# Side-chain replacements in a minibinder against chorismate mutase

The target is a chorismate mutase from Maricaulis, an enzyme that converts chorismate to prephenate.

Target sequence: MTRSPLDRVRQEIDTVDAALVSLLARRHRLVTRAARLKSSSNLAVVDANRQEAVLSNARRSAELHGLAIDLIDRIWPEMIDFWVTYQNSLSDQSGMLPPASGTRLNQLVQPQEPHH

The starting design is a 72-residue minibinder with three helices: SFTRKQLKMVHKKLAKRRKDYKKKGKLSEFQALLIGNKLRRLKRVLDGDASNQDAIDIIERILDLFEQYVKN

A model of the two together, with the target as the first chain:
Amino acid sequence: MTRSPLDRVRQEIDTVDAALVSLLARRHRLVTRAARLKSSSNLAVVDANRQEAVLSNARRSAELHGLAIDLIDRIWPEMIDFWVTYQNSLSDQSGMLPPASGTRLNQLVQPQEPHH
Amino acid sequence: SFTRKQLKMVHKKLAKRRKDYKKKGKLSEFQALLIGNKLRRLKRVLDGDASNQDAIDIIERILDLFEQYVKN
């Protein structure tokens, strides 16, 4: 069985991707543990200062490794938002809907009459 | 129901709101980046063949984030 140089690179990428998923799983367990600790301390509020520190640390790490900062800015906020949203869904808030969203959107689509 | 033109106008209004709130210090760096990423996705959806409902869903999430981050 003969493997091309491209196939060898793809196998290395697959190995790296598996390691990345493993690290994300570890991060998930840690974030879940942190959420439980906040709950037991009656600190159910999102820690905005921690979110800013996490972003800053990730940007600094990307800079040190020659990774584009734009990648961090696209990935980290969405990843953190996912976990916050996921944690909120575990608190059984499925029956708590925001006010009718059509009202907010209707107000935004109110035209500014261009002929004025 | 909302037209594609109306939804594109909403995108522009929300993009301006993000910029104004960031300038006024009402959004942190993280918050501005998160909303900015969702506005980028909204523009892709509106410029493509996705349904208007797909765009509305993103708009609703952006509005939720503004309400969460910028209290009255």

The site has two regions. Binder helix 2 lies against a helical surface where target L55, P77 and I80 sit among polar and charged residues, including Q51, E52, R59, E78 and D81. Binder helices 1 and 3 meet a stretch near the target's C-terminus that carries R104, L105, L108 and V109.

All structures and binding outcomes here come from computation, and none has been measured. Each step makes one replacement in the best design so far and is compared with that design.

## Step 1: L63V

Binder L63, in helix 3, rests against target R104 and L108. With valine in its place, computed binding stays about the same. V63 still meets R104 but no longer reaches L108, and binder K13 also loses its packing against L108. These contacts appear dispensable in this setting. The starting design remains the best so far.

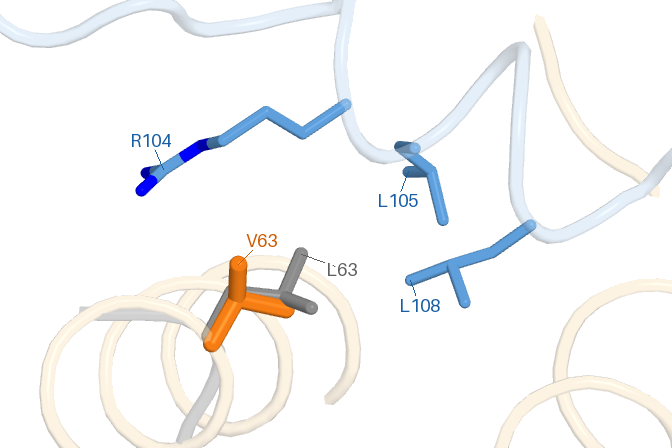
L63V beside target R104, L105 and L108, with the old side chain gray, the new one orange and target residues blue. These views use one predicted model apiece and draw its polar contacts as dashes; a bond that most other predictions lack is treated as absent in the text.

## Step 2: F2Y

F2, in the binder's N-terminal loop, lies against target L105, N106 and V109. Tyrosine adds a hydroxyl to its ring, and computed binding hardly moves. Y2 keeps the contacts with L105 and V109 and forms a hydrogen bond to N106. That bond may merely substitute for one with water, giving little net gain. F2 stays.

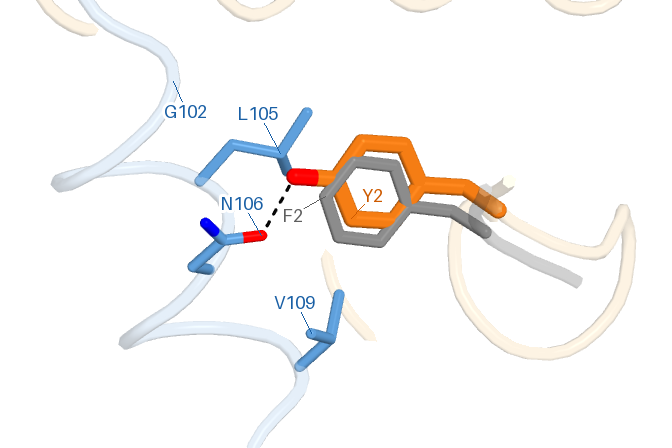
F2Y with target G102, L105, N106 and V109.

## Step 3: V10I

In binder helix 1, V10 touches the hydrophobic cluster of target L105, L108 and V109. Enlarging it to isoleucine leaves computed binding level. I10 meets the same residues, while binder E60 loses its salt bridge to target R104. The extra carbon finds no new partner, which suggests that valine is already large enough, and V10 is retained.

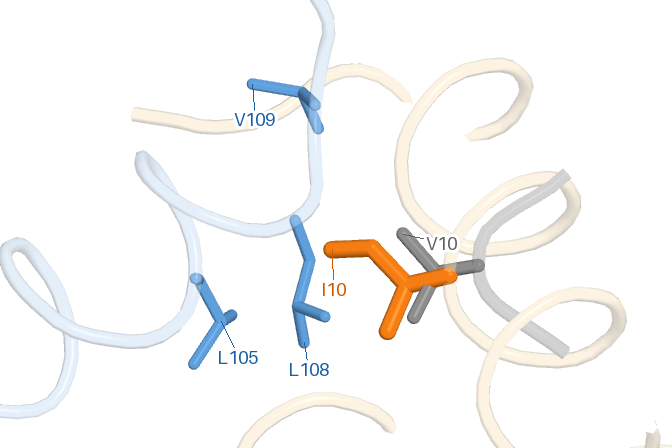
V10I with target L105, L108 and V109.

## Step 4: F30H

F30, early in binder helix 2, sits against target Q51, P77 and I80, and its backbone forms a hydrogen bond to target E52. Histidine puts a smaller, more polar ring there. Computed binding goes down sharply.

H30 keeps the backbone bond and the contacts with P77 and I80, but it loses Q51, and the binder shifts on the target. A likely reason is that histidine covers less surface and pays more to give up water beside nonpolar side chains. The replacement is discarded.

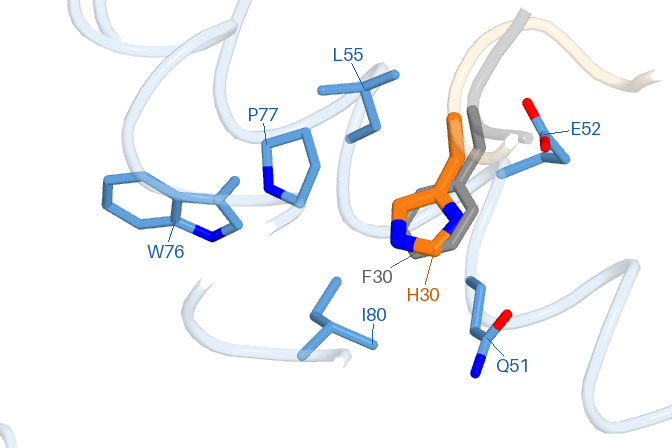
F30H with target Q51, E52, L55, W76, P77 and I80.

## Step 5: R17Q

Binder R17, in helix 1, only grazes target L108. Exchanging it for the shorter, neutral glutamine makes no real difference to computed binding. Q17 has no persistent contact with the target, so the position probably lies too far out for this change to matter. R17 remains.

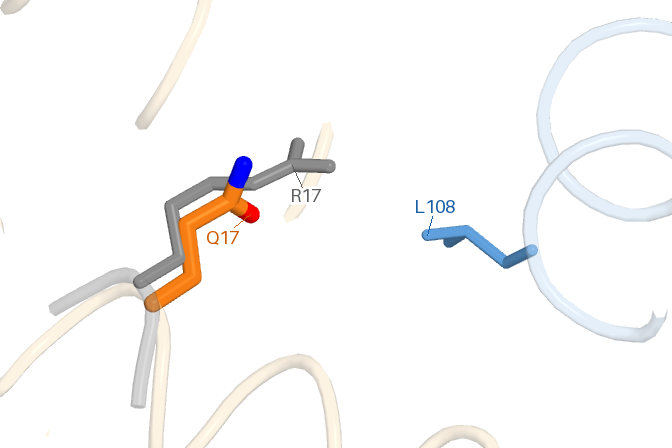
R17Q with target L108.

## Step 6: R40H

R40, in binder helix 2, lies against target R74, placing two positive charges close together. With histidine, which is mostly uncharged at neutral pH, computed binding holds steady. H40 makes only glancing contact with R74. Any relief from repulsion may be offset by the lost packing, or water may already screen the charges. The design keeps R40.

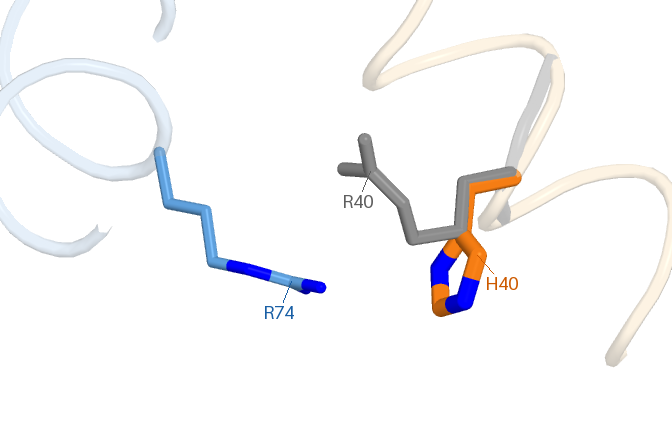
R40H with target R74.

## Step 7: F2L

Leucine replaces the aromatic ring of binder F2, which contacts target L105, N106 and V109. Computed binding is essentially unchanged. L2 gives up N106 but still meets L105 and V109, suggesting that an aliphatic side chain serves this loop about as well as a ring. The replacement is not carried forward.

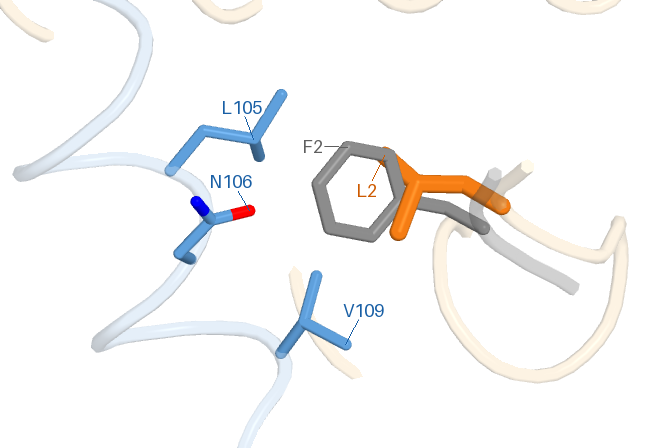
F2L with target L105, N106 and V109.

## Step 8: E60D

Binder E60, in helix 3, touches target S101 and forms a salt bridge with target R104. Aspartate carries the same charge on a shorter side chain. Computed binding neither rises nor falls appreciably. D60 keeps the salt bridge and loses the S101 contact, which appears to contribute little. E60 stays.

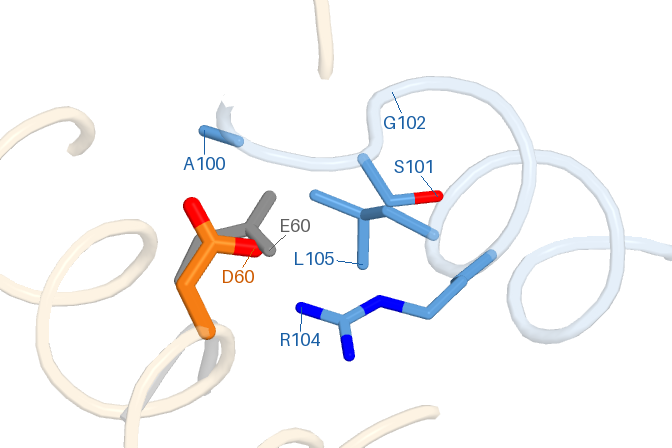
E60D with target A100, S101, G102, R104 and L105.

## Step 9: Q6G

Q6, in binder helix 1, leans on target V109, and glycine removes its side chain altogether. The result is about the same computed binding. G6 scarcely reaches V109, and binder M9 loses its contact there too. Glycine also tends to destabilize helices, so the flat result suggests a tolerant edge of the interface. Q6 is retained.

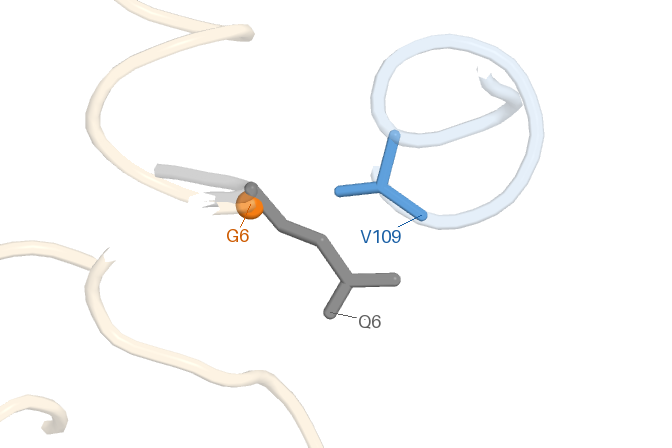
Q6G with target V109.

## Step 10: S28K

Binder S28, in the loop leading into helix 2, forms a hydrogen bond to target E52. Lysine brings a long, positively charged side chain, and computed binding stays level.

K28 lies along target A48 and E52 and forms a hydrogen bond to target N49, but makes no salt bridge with E52. Elsewhere, binder L7 meets target L105, and the backbone of binder E29 bonds to E52. The cost of ordering and partly desolvating a flexible lysine may cancel these gains. The replacement is not adopted.

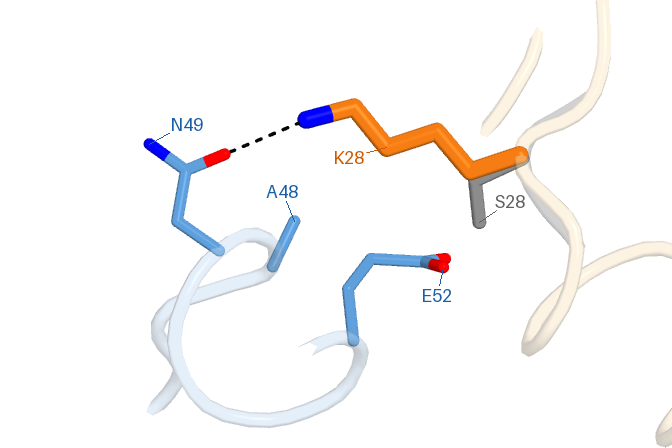
S28K with target A48, N49 and E52.

## Step 11: F2V

Binder F2, with its contacts to target L105, N106 and V109, now becomes the much smaller valine. No clear change in computed binding follows. V2 only brushes L105 and V109, which implies that close packing from this loop position adds little. F2 is kept.

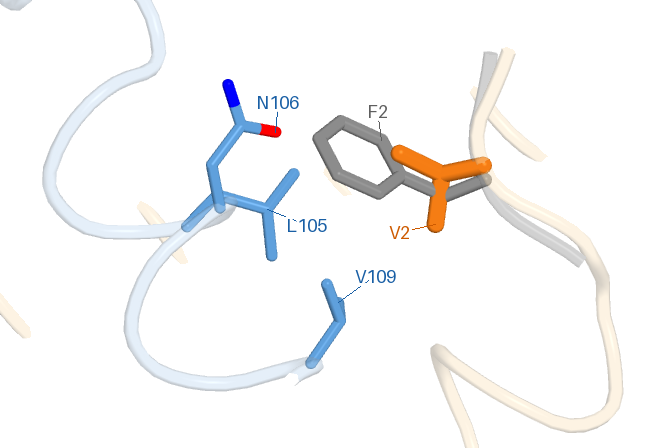
F2V with target L105, N106 and V109.

## Step 12: I59L

I59, in binder helix 3, contacts target L105. Leucine has the same size with different branching, and it leaves computed binding about where it was. L59 still meets L105, so either shape seems to fit. Binder E60 loses its salt bridge to target R104, as in step 3, perhaps harmlessly because binder D64 and E67 also pair with that arginine. I59 remains.

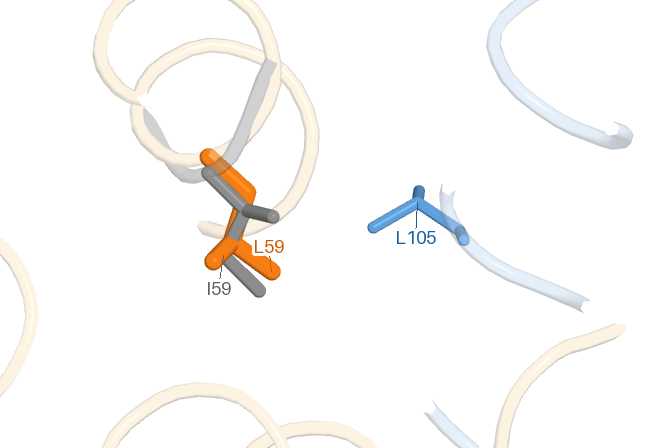
I59L with target L105.

## Step 13: F2H

Histidine puts a polar ring where binder F2 meets target L105, N106 and V109. Computed binding shows little response. Like tyrosine, H2 touches L105 and V109 and forms a hydrogen bond to N106. With tyrosine, leucine, valine and histidine all performing like phenylalanine, position 2 appears permissive in both size and polarity. The starting design is still the best so far.

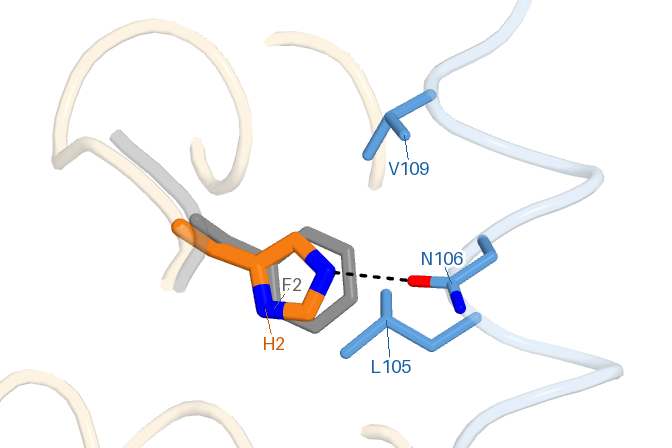
F2H with target L105, N106 and V109.

## Step 14: S28L

Leucine replaces binder S28, removing the loop hydroxyl that bonds to target E52. Computed binding goes up.

L28 rests against E52, and the backbone of binder E29 gains a hydrogen bond to the same glutamate. Lysine produces both features without a benefit, so the contacts alone do not explain the gain. Leucine may cover the nonpolar part of E52 at lower cost, being uncharged and less flexible. The S28L design becomes the best so far.

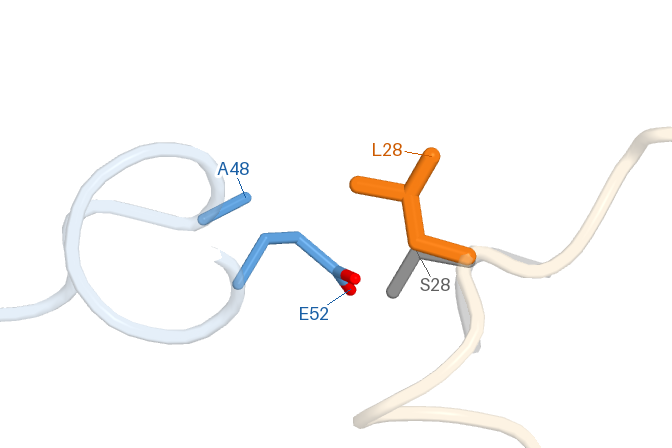
S28L with target A48 and E52.

## Step 15: Q68I

In the design carrying L28, binder Q68 sits near the end of helix 3 and makes marginal contact with target V46. When it becomes isoleucine, computed binding goes down. I68 touches V46 just as faintly, so the contacts offer no explanation. A hydrophobic, beta-branched residue may suit this part of the helix less well than glutamine. Q68 stays.

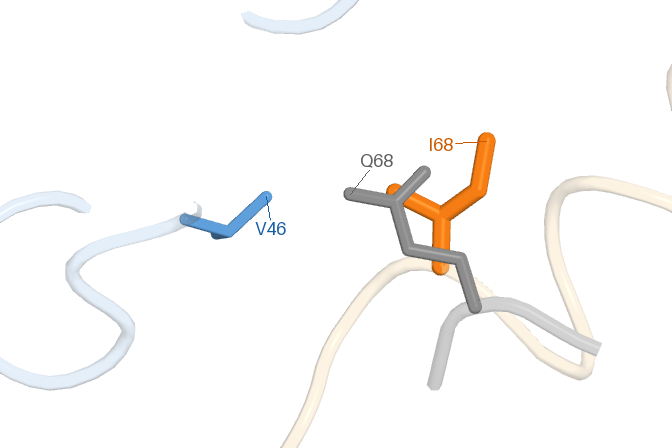
Q68I with target V46.

## Step 16: F30V

Valine removes the ring of binder F30, which lies against target Q51, P77 and I80 while its backbone bonds to target E52. This replacement lowers computed binding.

V30 keeps all those partners and also touches target L55. Farther along helix 2, however, binder N37 loses contact with target E78, and binder K38 loses its salt bridge to target D81. Valine probably fills the space less completely than a ring, despite its added neighbor. The design with S28L alone remains the best so far.

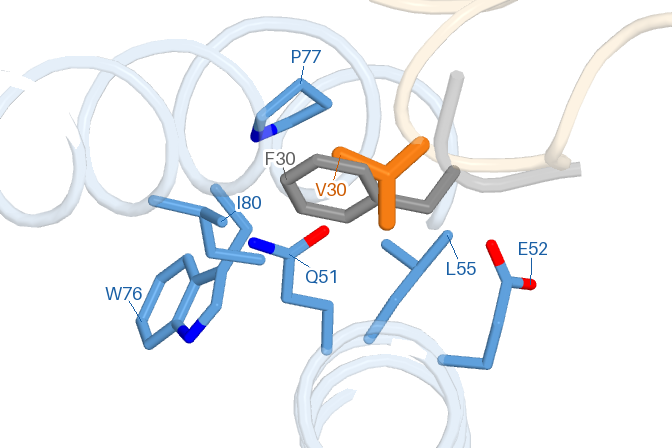
F30V with target Q51, E52, L55, W76, P77 and I80.

## Step 17: F30W

Tryptophan puts a larger ring system where binder F30 meets target Q51, P77 and I80, again in the design carrying L28. Computed binding goes up.

W30 keeps those contacts and the backbone bond to target E52, extends to target D81 and V84, and adds a hydrogen bond to Q51. Binder L28 now reaches target A48, and binder Y69 both touches D81 and forms a hydrogen bond to it. In exchange, binder E29 stops packing against target R59, though their salt bridge persists.

Binder N37 and K38 lose the same contacts as with valine, so those losses alone are unlikely to explain step 16. The reading that fits histidine, valine and tryptophan is that this surface favors a broad, mostly nonpolar side chain, with the indole NH as a possible bonus. W30 is carried forward.

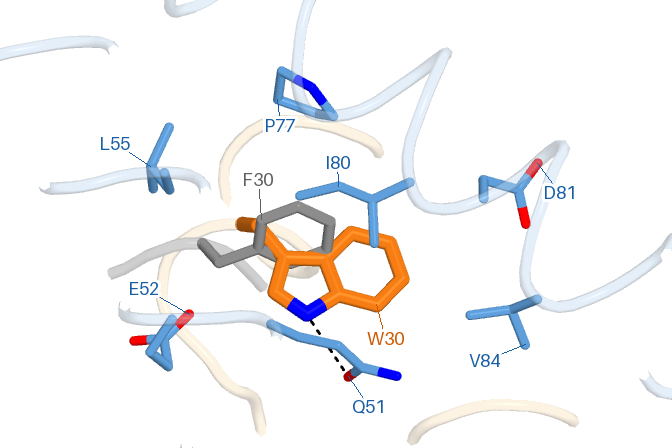
F30W with target Q51, E52, L55, P77, I80, D81 and V84.

## The design with S28L and F30W

The best design overall carries S28L and F30W, and its computed binding is far above that of the starting design. Its interface is predicted with confidence.

Final sequence: SFTRKQLKMVHKKLAKRRKDYKKKGKLLEWQALLIGNKLRRLKRVLDGDASNQDAIDIIERILDLFEQYVKN

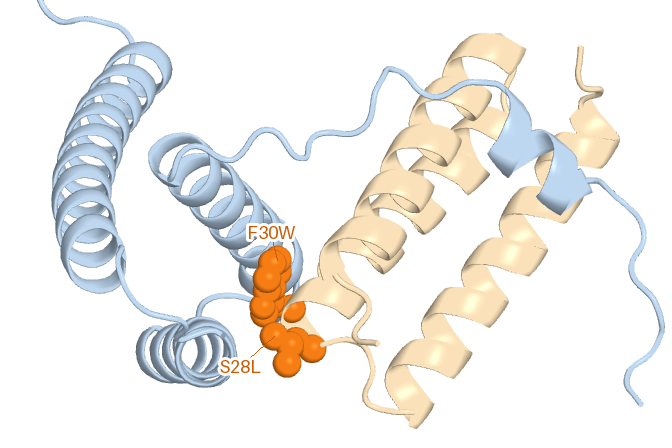
The whole final complex, with the target pale blue, the binder pale orange and the side chains changed by S28L and F30W as orange spheres.

## What this target wants from a binder

The predictions favor a large aromatic residue at binder position 30, spanning target Q51, P77, I80, D81 and V84, with tryptophan the best of those tried. At nearby position 28, they favor leucine over serine or lysine against target E52. Binder L33 and L34 continue the nonpolar face over target P77, flanked by salt bridges from binder E29, K38 and R61 to target R59, E78 and D81, respectively. These supporting positions are untested, so their roles rest on the modelled structure alone.

In the other region, the model places hydrophobic binder residues V10, I56, I59 and L63 around the cluster of target L105, L108 and V109, and acidic binder residues E60, D64 and E67 around target R104. The conservative replacements tried here leave computed binding level, as do the more varied ones at binder positions 2, 6, 17 and 40.

The predictions argue against a small side chain or a small polar ring at binder position 30, and against isoleucine in place of Q68. An added hydrogen bond or contact does not reliably raise computed binding. What they favor most is well-fitted, largely nonpolar bulk around the start of helix 2.